An arginine stands on a helix of the target, a pyridoxamine 5'-phosphate oxidase N-terminal domain-containing protein from unclassified Betaproteobacteria, its long, charged side chain flanked by alanine and valines. An 85-residue minibinder meets this surface mainly through its first and fourth helices. Every structure and every effect on binding described here is a computed prediction, not a measurement.

Target sequence: MDQGALRAEIEAFLAAHHTMSLATVDEEGAPHAANLLYAPDGLVLYWMSDTETRHSRHIEARRRVTATVAPDYTDFRLIRGLQIFGNARRLAGAESVATARRMVSRYGFLAELASGPAALRAAFEKAGFYCLEPERITLIDNTKGFGHKETLELTGGDGR

Starting binder: SGFALLFILAEAAARNPKYIDVLLKAIEKFAKKYPSKPVEEIHNLILKAKAVAEKGDGEEVKRQVEALMDEIFAKLAPLFNAMRQ

Backbone model:
Amino acid sequence: MDQGALRAEIEAFLAAHHTMSLATVDEEGAPHAANLLYAPDGLVLYWMSDTETRHSRHIEARRRVTATVAPDYTDFRLIRGLQIFGNARRLAGAESVATARRMVSRYGFLAELASGPAALRAAFEKAGFYCLEPERITLIDNTKGFGHKETLELTGGDGR
Amino acid sequence: SGFALLFILAEAAARNPKYIDVLLKAIEKFAKKYPSKPVEEIHNLILKAKAVAEKGDGEEVKRQVEALMDEIFAKLAPLFNAMRQ
């Protein structure tokens, strides 16, 4: 598959799914994983989280992360999924506004929670906005053969 | 920070005017805690958006509300940077 076709397939896969497993590393080198709702724009993944979660604090100390995106499977022959390698960072200013707009557009429940009881609204006061800028994305697709995978390299700013 | 709530409610209100009143209450609470001219300008724009939205559901009303919400977003981003949260 050429790089343009692979990019388009990965973008379609990101658009079709909603949850990622984000892997971060603490200061002692121990791994941590969290399941997060994301909004894609091209190949970049955006999300919001309480800034005091472990994954949020890990990102502040160490930008290098990985993530996976895949639905649940009961038959390995049907497995399709993404392995994403890149850097995460906390957003500010215009990027935070844009991310909030992406998240509300994709997840209508956010408007309902934000307009609900004061306790639920207070939870948003602890939130920050984040992105993952990929350097490499591997598509696993067992429907094309056992262990079939293709890798899109983005180092050098191709991720946009 | 209180900015995440404001950003979420502003986009919610841009998509559905029923959220304008909640956004208005949120900016009023924010303005009591952090009074400033930029916050006052955002508050006034939200009041204007409410007044326009009350005129009806026509395409011109929708366009005017969308333009006002775009102004609100444009003011929220630099306010966030100035207050560093």
């Amino acid at each position: 598959m050429d790089q343009g076709a692979l990019r388009a397939e990965i973008e379609a896969f990101l658009a079709a799914h909603h949850t990622m497993s984000l892997a971060t590393v603490d200061e002692e080198g121990a791994p941590h994983a969290a399941n997060l709702l994301y909004a894609p724009d091209g190949l970049v993944l955006y999300w919001m989280s309480d800034t005091e979660t472990r994954h949020s604090r890990h990102i502040e100390a160490r930008r290098r992360v990985t993530a996976t995106v895949a639905p649940d499977y009961t038959d390995f022959r049907l497995i399709r999924g993404l392995q994403i390698f890149g850097n995460a960072r906390r957003l500010a200013g215009a990027e935070s506004v844009a991310t909030a707009r992406r998240m509300v557009s994709r997840y209508g429940f956010l408007a309902e929670l934000a307009s609900g009881p004061a306790a639920l609204r207070a939870a948003f006061e602890k939130a920050g906005f984040y992105c993952l800028e990929p350097e490499r994305i591997t598509l696993i697709d067992n429907t094309k053969g056992f262990g079939h995978k293709e890798t899109l390299e983005l180092t050098g700013g191709d991720g946009r | 920070s209180g900015f995440a709530l404001l950003f979420i409610l502003a986009e919610a209100a841009a998509r559905n005017p029923k959220y304008i009143d909640v956004l208005l209450k949120a900016i009023e609470k924010f303005a009591k805690k952090y009074p400033s001219k930029p916050v006052e300008e955002i508050h006034n724009l939200i009041l204007k958006a409410k007044a326009v939205a009350e005129k009806g559901d026509g395409e011109e009303v929708k366009r005017q509300v969308e333009a006002l919400m775009d102004e609100i977003f444009a003011k929220l981003a630099p306010l966030f940077n100035a207050m560093r949260q």

## Variant 1: position 11

Problem: What happens on mutating the binder's glutamate 11 to glutamine, in helix 1?

Solution: The variant is predicted to bind worse. Glu11 forms a salt bridge with the target's Arg101 and rests against Val104. Glutamine keeps both neighbours but offers a neutral hydrogen bond, probably a poor trade for the charge pair.

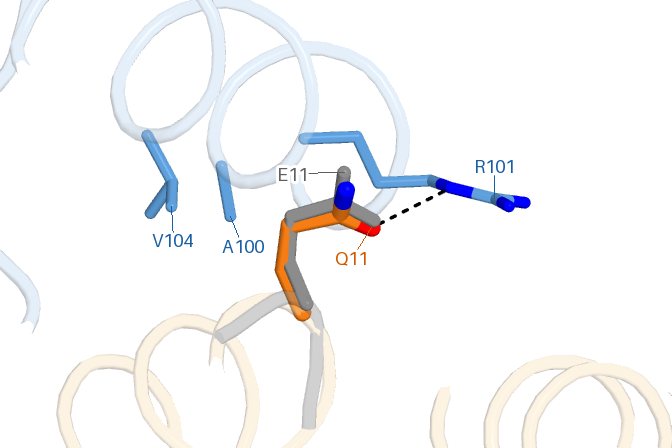
Glutamate 11 (gray) to glutamine (orange), with target Ala100, Arg101 and Val104 in blue. The close-ups each come from a single predicted structure, whose polar contacts are dashed; only those that persist from model to model count as bonds in the text.

## Variant 2: positions 1 and 11

Problem: How about serine 1 to lysine, at the binder's tip, together with glutamate 11 to aspartate?

Solution: The pair is predicted to bind more weakly. Lys1 keeps a backbone hydrogen bond to target Glu125, and Asp11 keeps the salt bridge, but binder Ile8 and Ala12 lose touch with target Ala100 and Ala111, respectively. Neither mutation can be blamed alone.

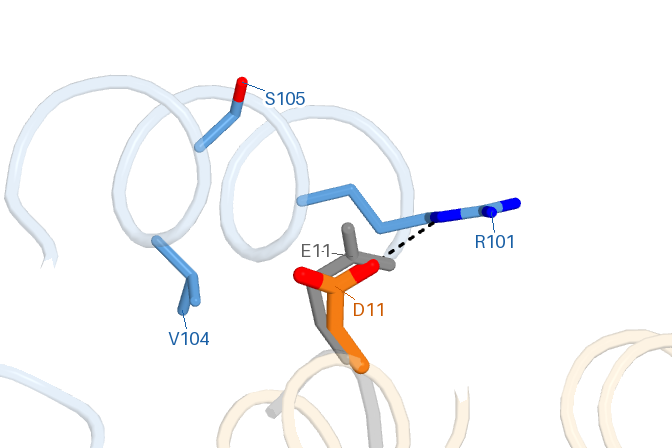
Glutamate 11 to aspartate, beside target Arg101, Val104 and Ser105.

## Variant 3: position 11

Problem: What does glutamate 11 to serine do?

Solution: This one is predicted to bind better and becomes the working design. Serine gives up the salt bridge but stays against target Arg101 and Val104, and hydrogen bonds to the arginine's backbone. A small polar side chain may fit best where the helices meet.

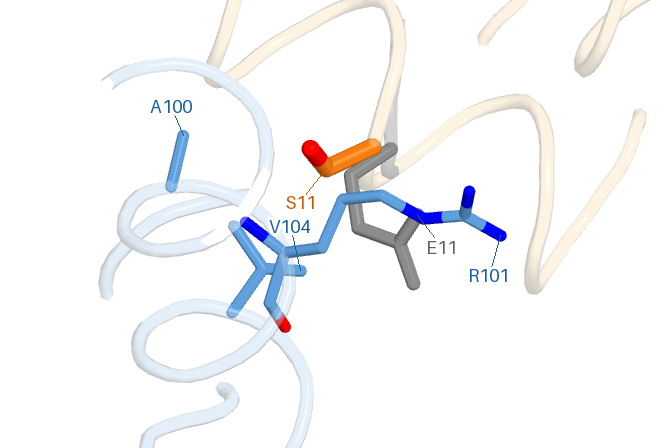
Glutamate 11 to serine, with target Ala100, Arg101 and Val104.

## Variant 4: position 11

Problem: And serine 11 to methionine?

Solution: The binder is predicted to bind far worse. It no longer takes a reliable position on the target, so there are no contacts to compare. Methionine may be too long for the space, and it lacks serine's hydroxyl.

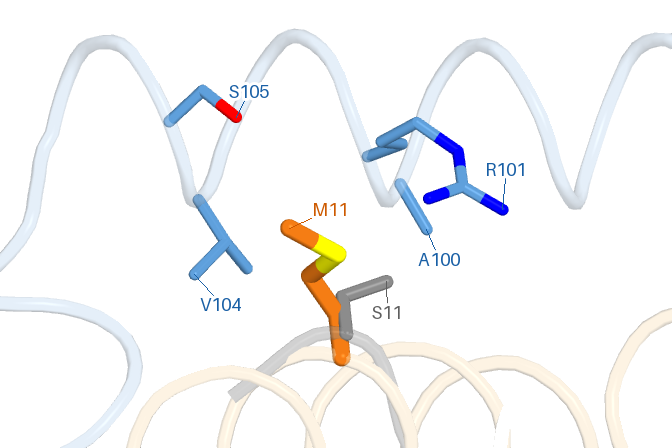
Serine 11 to methionine, near target Ala100, Arg101, Val104 and Ser105.

## Variant 5: position 11

Problem: How does serine 11 to valine fare?

Solution: It is predicted to bind far more weakly, so Ser11 stays. Valine touches target Ala100, Arg101 and Val104, but its side chain cannot hydrogen bond. Binder Arg15 also loses target Ser105, and binder Ile8 loses Leu110, suggesting that the branched side chain disturbs how the helix sits.

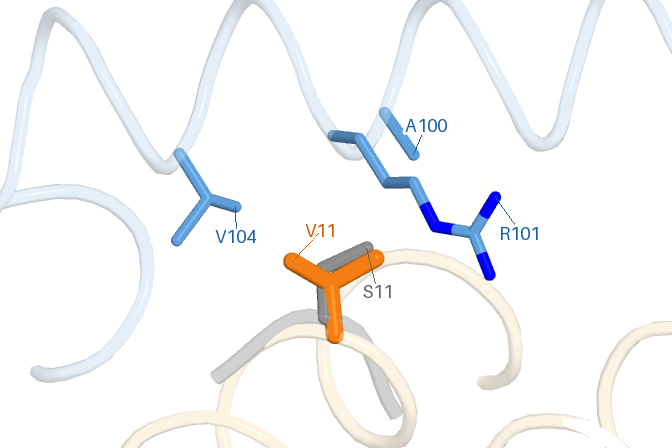
Serine 11 to valine, with target Ala100, Arg101 and Val104.

## Variant 6: position 5

Problem: Earlier in helix 1, what comes of leucine 5 to valine?

Solution: Predicted binding is weaker. Leu5 lies against target Ala114 and Phe124, whereas valine meets only Arg101, and binder Ser11 loses its hydrogen bond. Valine is hydrophobic too, but seems too short to reach this nonpolar patch.

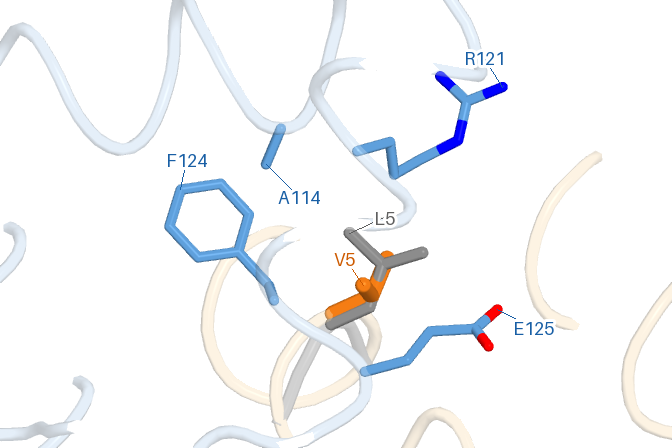
Leucine 5 to valine, among target Ala114, Arg121, Phe124 and Glu125.

## Variant 7: position 5

Problem: What about leucine 5 to aspartate?

Solution: This variant is predicted to bind far worse, and no dependable bound arrangement emerges. Putting a carboxylate where leucine meets target Ala114 and Phe124 would probably strip water from the charge for little return. Leu5 stays.

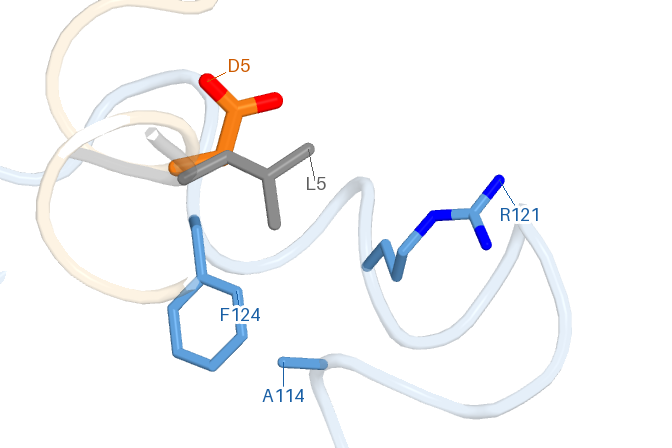
Leucine 5 to aspartate, near target Ala114, Arg121 and Phe124.

## Variant 8: position 9

Problem: One turn along the helix, what is the effect of leucine 9 to valine?

Solution: The design is predicted to bind more weakly. Leu9 covers target Ala114 and Ser115, while valine only grazes Ala114. The lost reach apparently outweighs a new salt bridge between binder Lys29 and target Glu125.

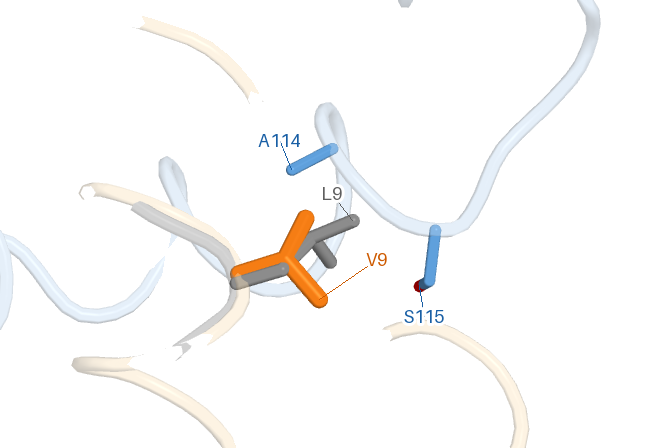
Leucine 9 to valine, beside target Ala114 and Ser115.

## Variant 9: position 80

Problem: In helix 4, what follows from phenylalanine 80 to glutamate?

Solution: The variant is predicted to bind more tightly, and Glu80 joins the working design. Phenylalanine leans on Ala92 and Gly93 in a target loop. Glutamate keeps the Ala92 contact and hydrogen bonds to the Gly93 backbone, which suggests that this loop suits a polar partner. A salt bridge from binder Lys29 to target Glu125 also appears and may contribute.

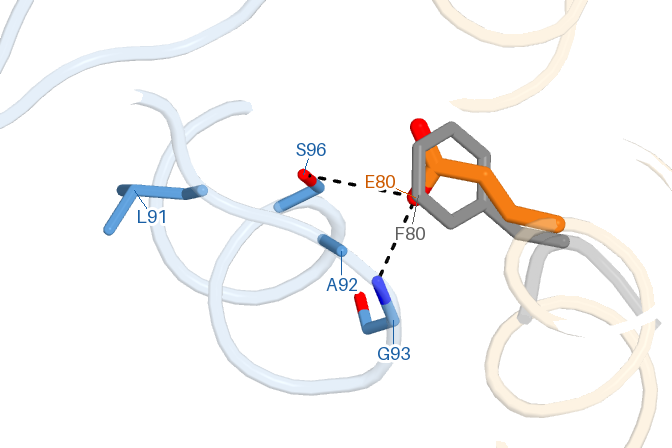
Phenylalanine 80 to glutamate, with target Leu91, Ala92, Gly93 and Ser96.

## Variant 10: position 77

Problem: How does the same helix respond to alanine 77 to glycine?

Solution: Predicted binding is about the same, and Ala77 is retained. Alanine sits against target Gly93 and Ala94, while glycine just brushes them and Val97. The methyl group appears to add little.

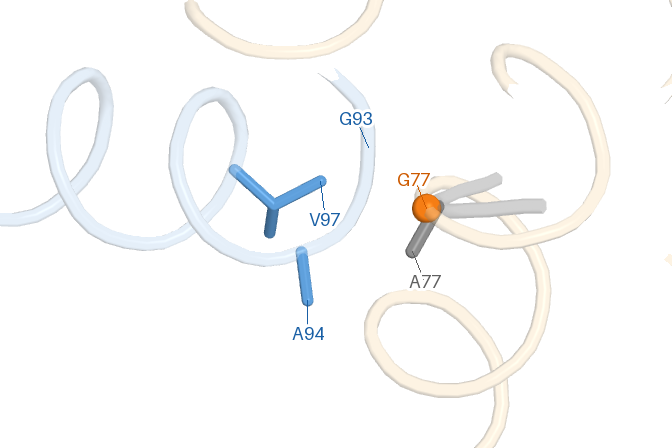
Alanine 77 to glycine, near target Gly93, Ala94 and Val97.

## Variant 11: position 1

Problem: What happens with serine 1 to arginine?

Solution: The variant is predicted to bind about as well, and Ser1 stays. Serine skims target Glu125 and Lys126, and arginine only skims Glu125, forming no salt bridge. The chain end may be too mobile to hold a charge pair.

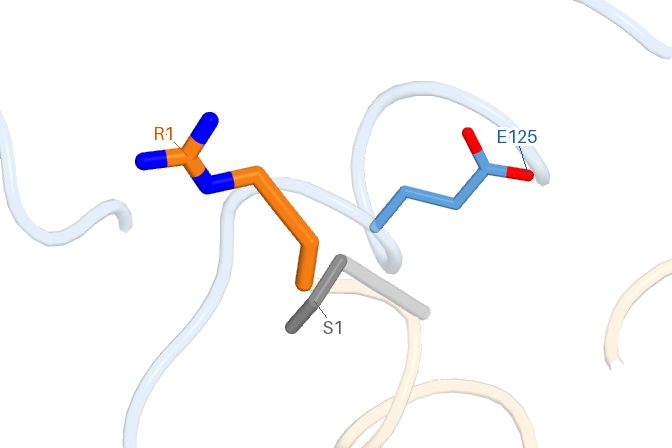
Serine 1 to arginine, beside target Glu125.

## Variant 12: positions 7 and 73

Problem: What about phenylalanine 7 to methionine in helix 1, plus phenylalanine 73 to leucine in helix 4?

Solution: The combination is predicted to bind better, and both enter the working design. Met7 keeps the ring's contacts with target Ser96, Val97 and Phe129, while Leu73 holds Val97 and releases Arg101. Binder Gly2 gains a backbone hydrogen bond to target Glu125, though Ser11 loses its bond to Arg101. Slimmer side chains may settle more easily around Val97, but the credit cannot be divided.

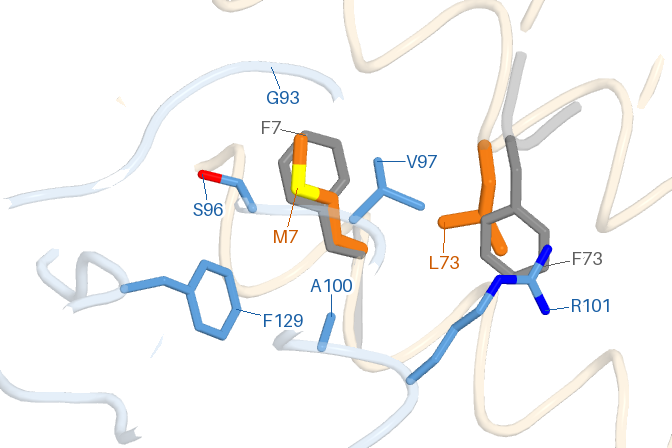
Phenylalanine 7 to methionine and phenylalanine 73 to leucine, around target Ser96, Val97, Arg101 and Phe129.

## Variant 13: positions 73 and 84

Problem: Within helix 4, how do leucine 73 to phenylalanine and arginine 84 to aspartate fare together?

Solution: The result is predicted to bind worse. Phe73 regains target Arg101, but Asp84 finds no lasting partner. Arg84 lies against target Arg90, despite their like charges, and hydrogen bonds to the Leu91 backbone. Losing that may matter, though the returning ring could also be responsible.

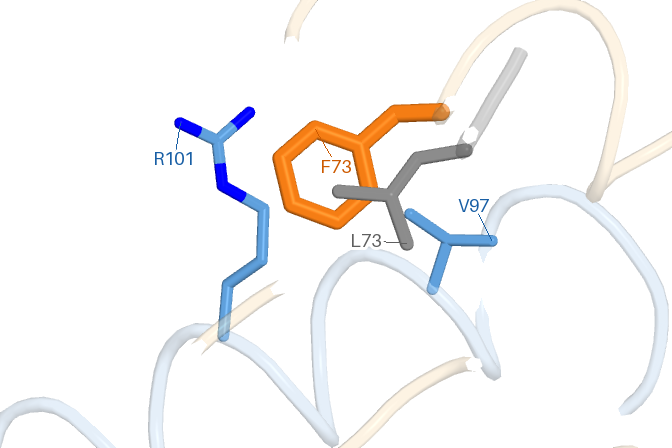
Leucine 73 to phenylalanine, with target Val97 and Arg101.

## Variant 14: positions 12 and 80

Problem: What comes of alanine 12 to glycine in helix 1, with glutamate 80 to asparagine?

Solution: Predicted binding hardly changes, and neither is kept. Gly12 loosens alanine's contact with target Ala111. Asn80 drops glutamate's contacts with target Ala92 and Ser96 but preserves the hydrogen bond to Gly93, hinting that a charge is not essential here.

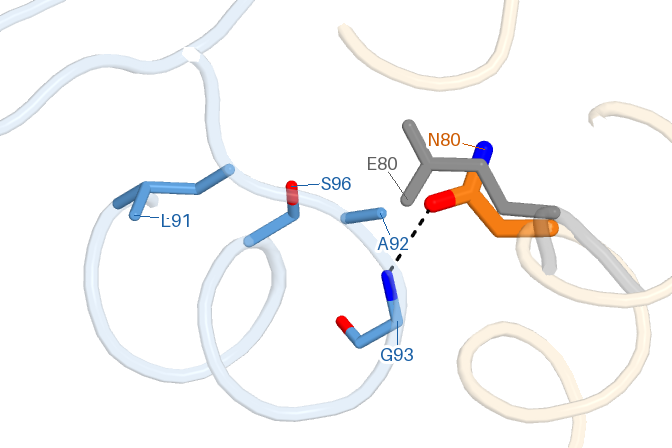
Glutamate 80 to asparagine, near target Leu91, Ala92, Gly93 and Ser96.

## Variant 15: position 5

Problem: What does leucine 5 to tyrosine do?

Solution: It is predicted to bind about equally well, so Leu5 remains. Tyrosine touches the same target residues, Ala114, Arg121, Phe124 and Glu125, and adds a hydrogen bond to the Ala114 backbone. Binder Leu9 loses target Ser115, perhaps offsetting the gain.

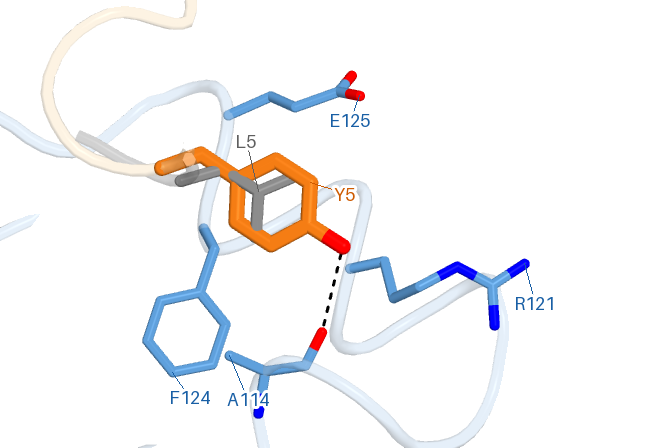
Leucine 5 to tyrosine, among target Ala114, Arg121, Phe124 and Glu125.

## What the target wants

The best design is variant 12, which carries Met7, Ser11, Leu73 and Glu80 and is predicted to bind far more tightly than the starting binder.

Final sequence: SGFALLMILASAAARNPKYIDVLLKAIEKFAKKYPSKPVEEIHNLILKAKAVAEKGDGEEVKRQVEALMDEILAKLAPLENAMRQ

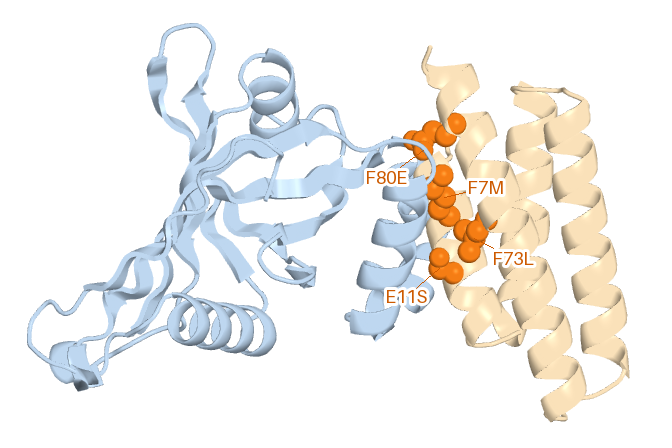
The final complex, with the target pale blue, the binder pale orange and the mutated side chains as orange spheres.

The predictions favor a nonpolar face on binder helix 1, where Ala4, Leu5, Met7, Ile8 and Leu9 cover a target surface that includes Val97, Val104, Ala114, Phe124 and Phe129. Positions 5 and 9 need reach: leucine serves at both, and tyrosine is tolerated at 5. Opposite target Arg101, position 11 does best with small, polar serine, even at the cost of a salt bridge.

On helix 4, they favor a hydrogen bonding side chain at 80 for the target's Gly93 backbone, with Leu73 (alongside Met7) and Arg84 supported only by paired mutations. Positions 1 and 77 tolerate the single changes tried. The choices to avoid are valine at 5 or 9, glutamine at 11 and, above all, aspartate at 5 and methionine or valine at 11.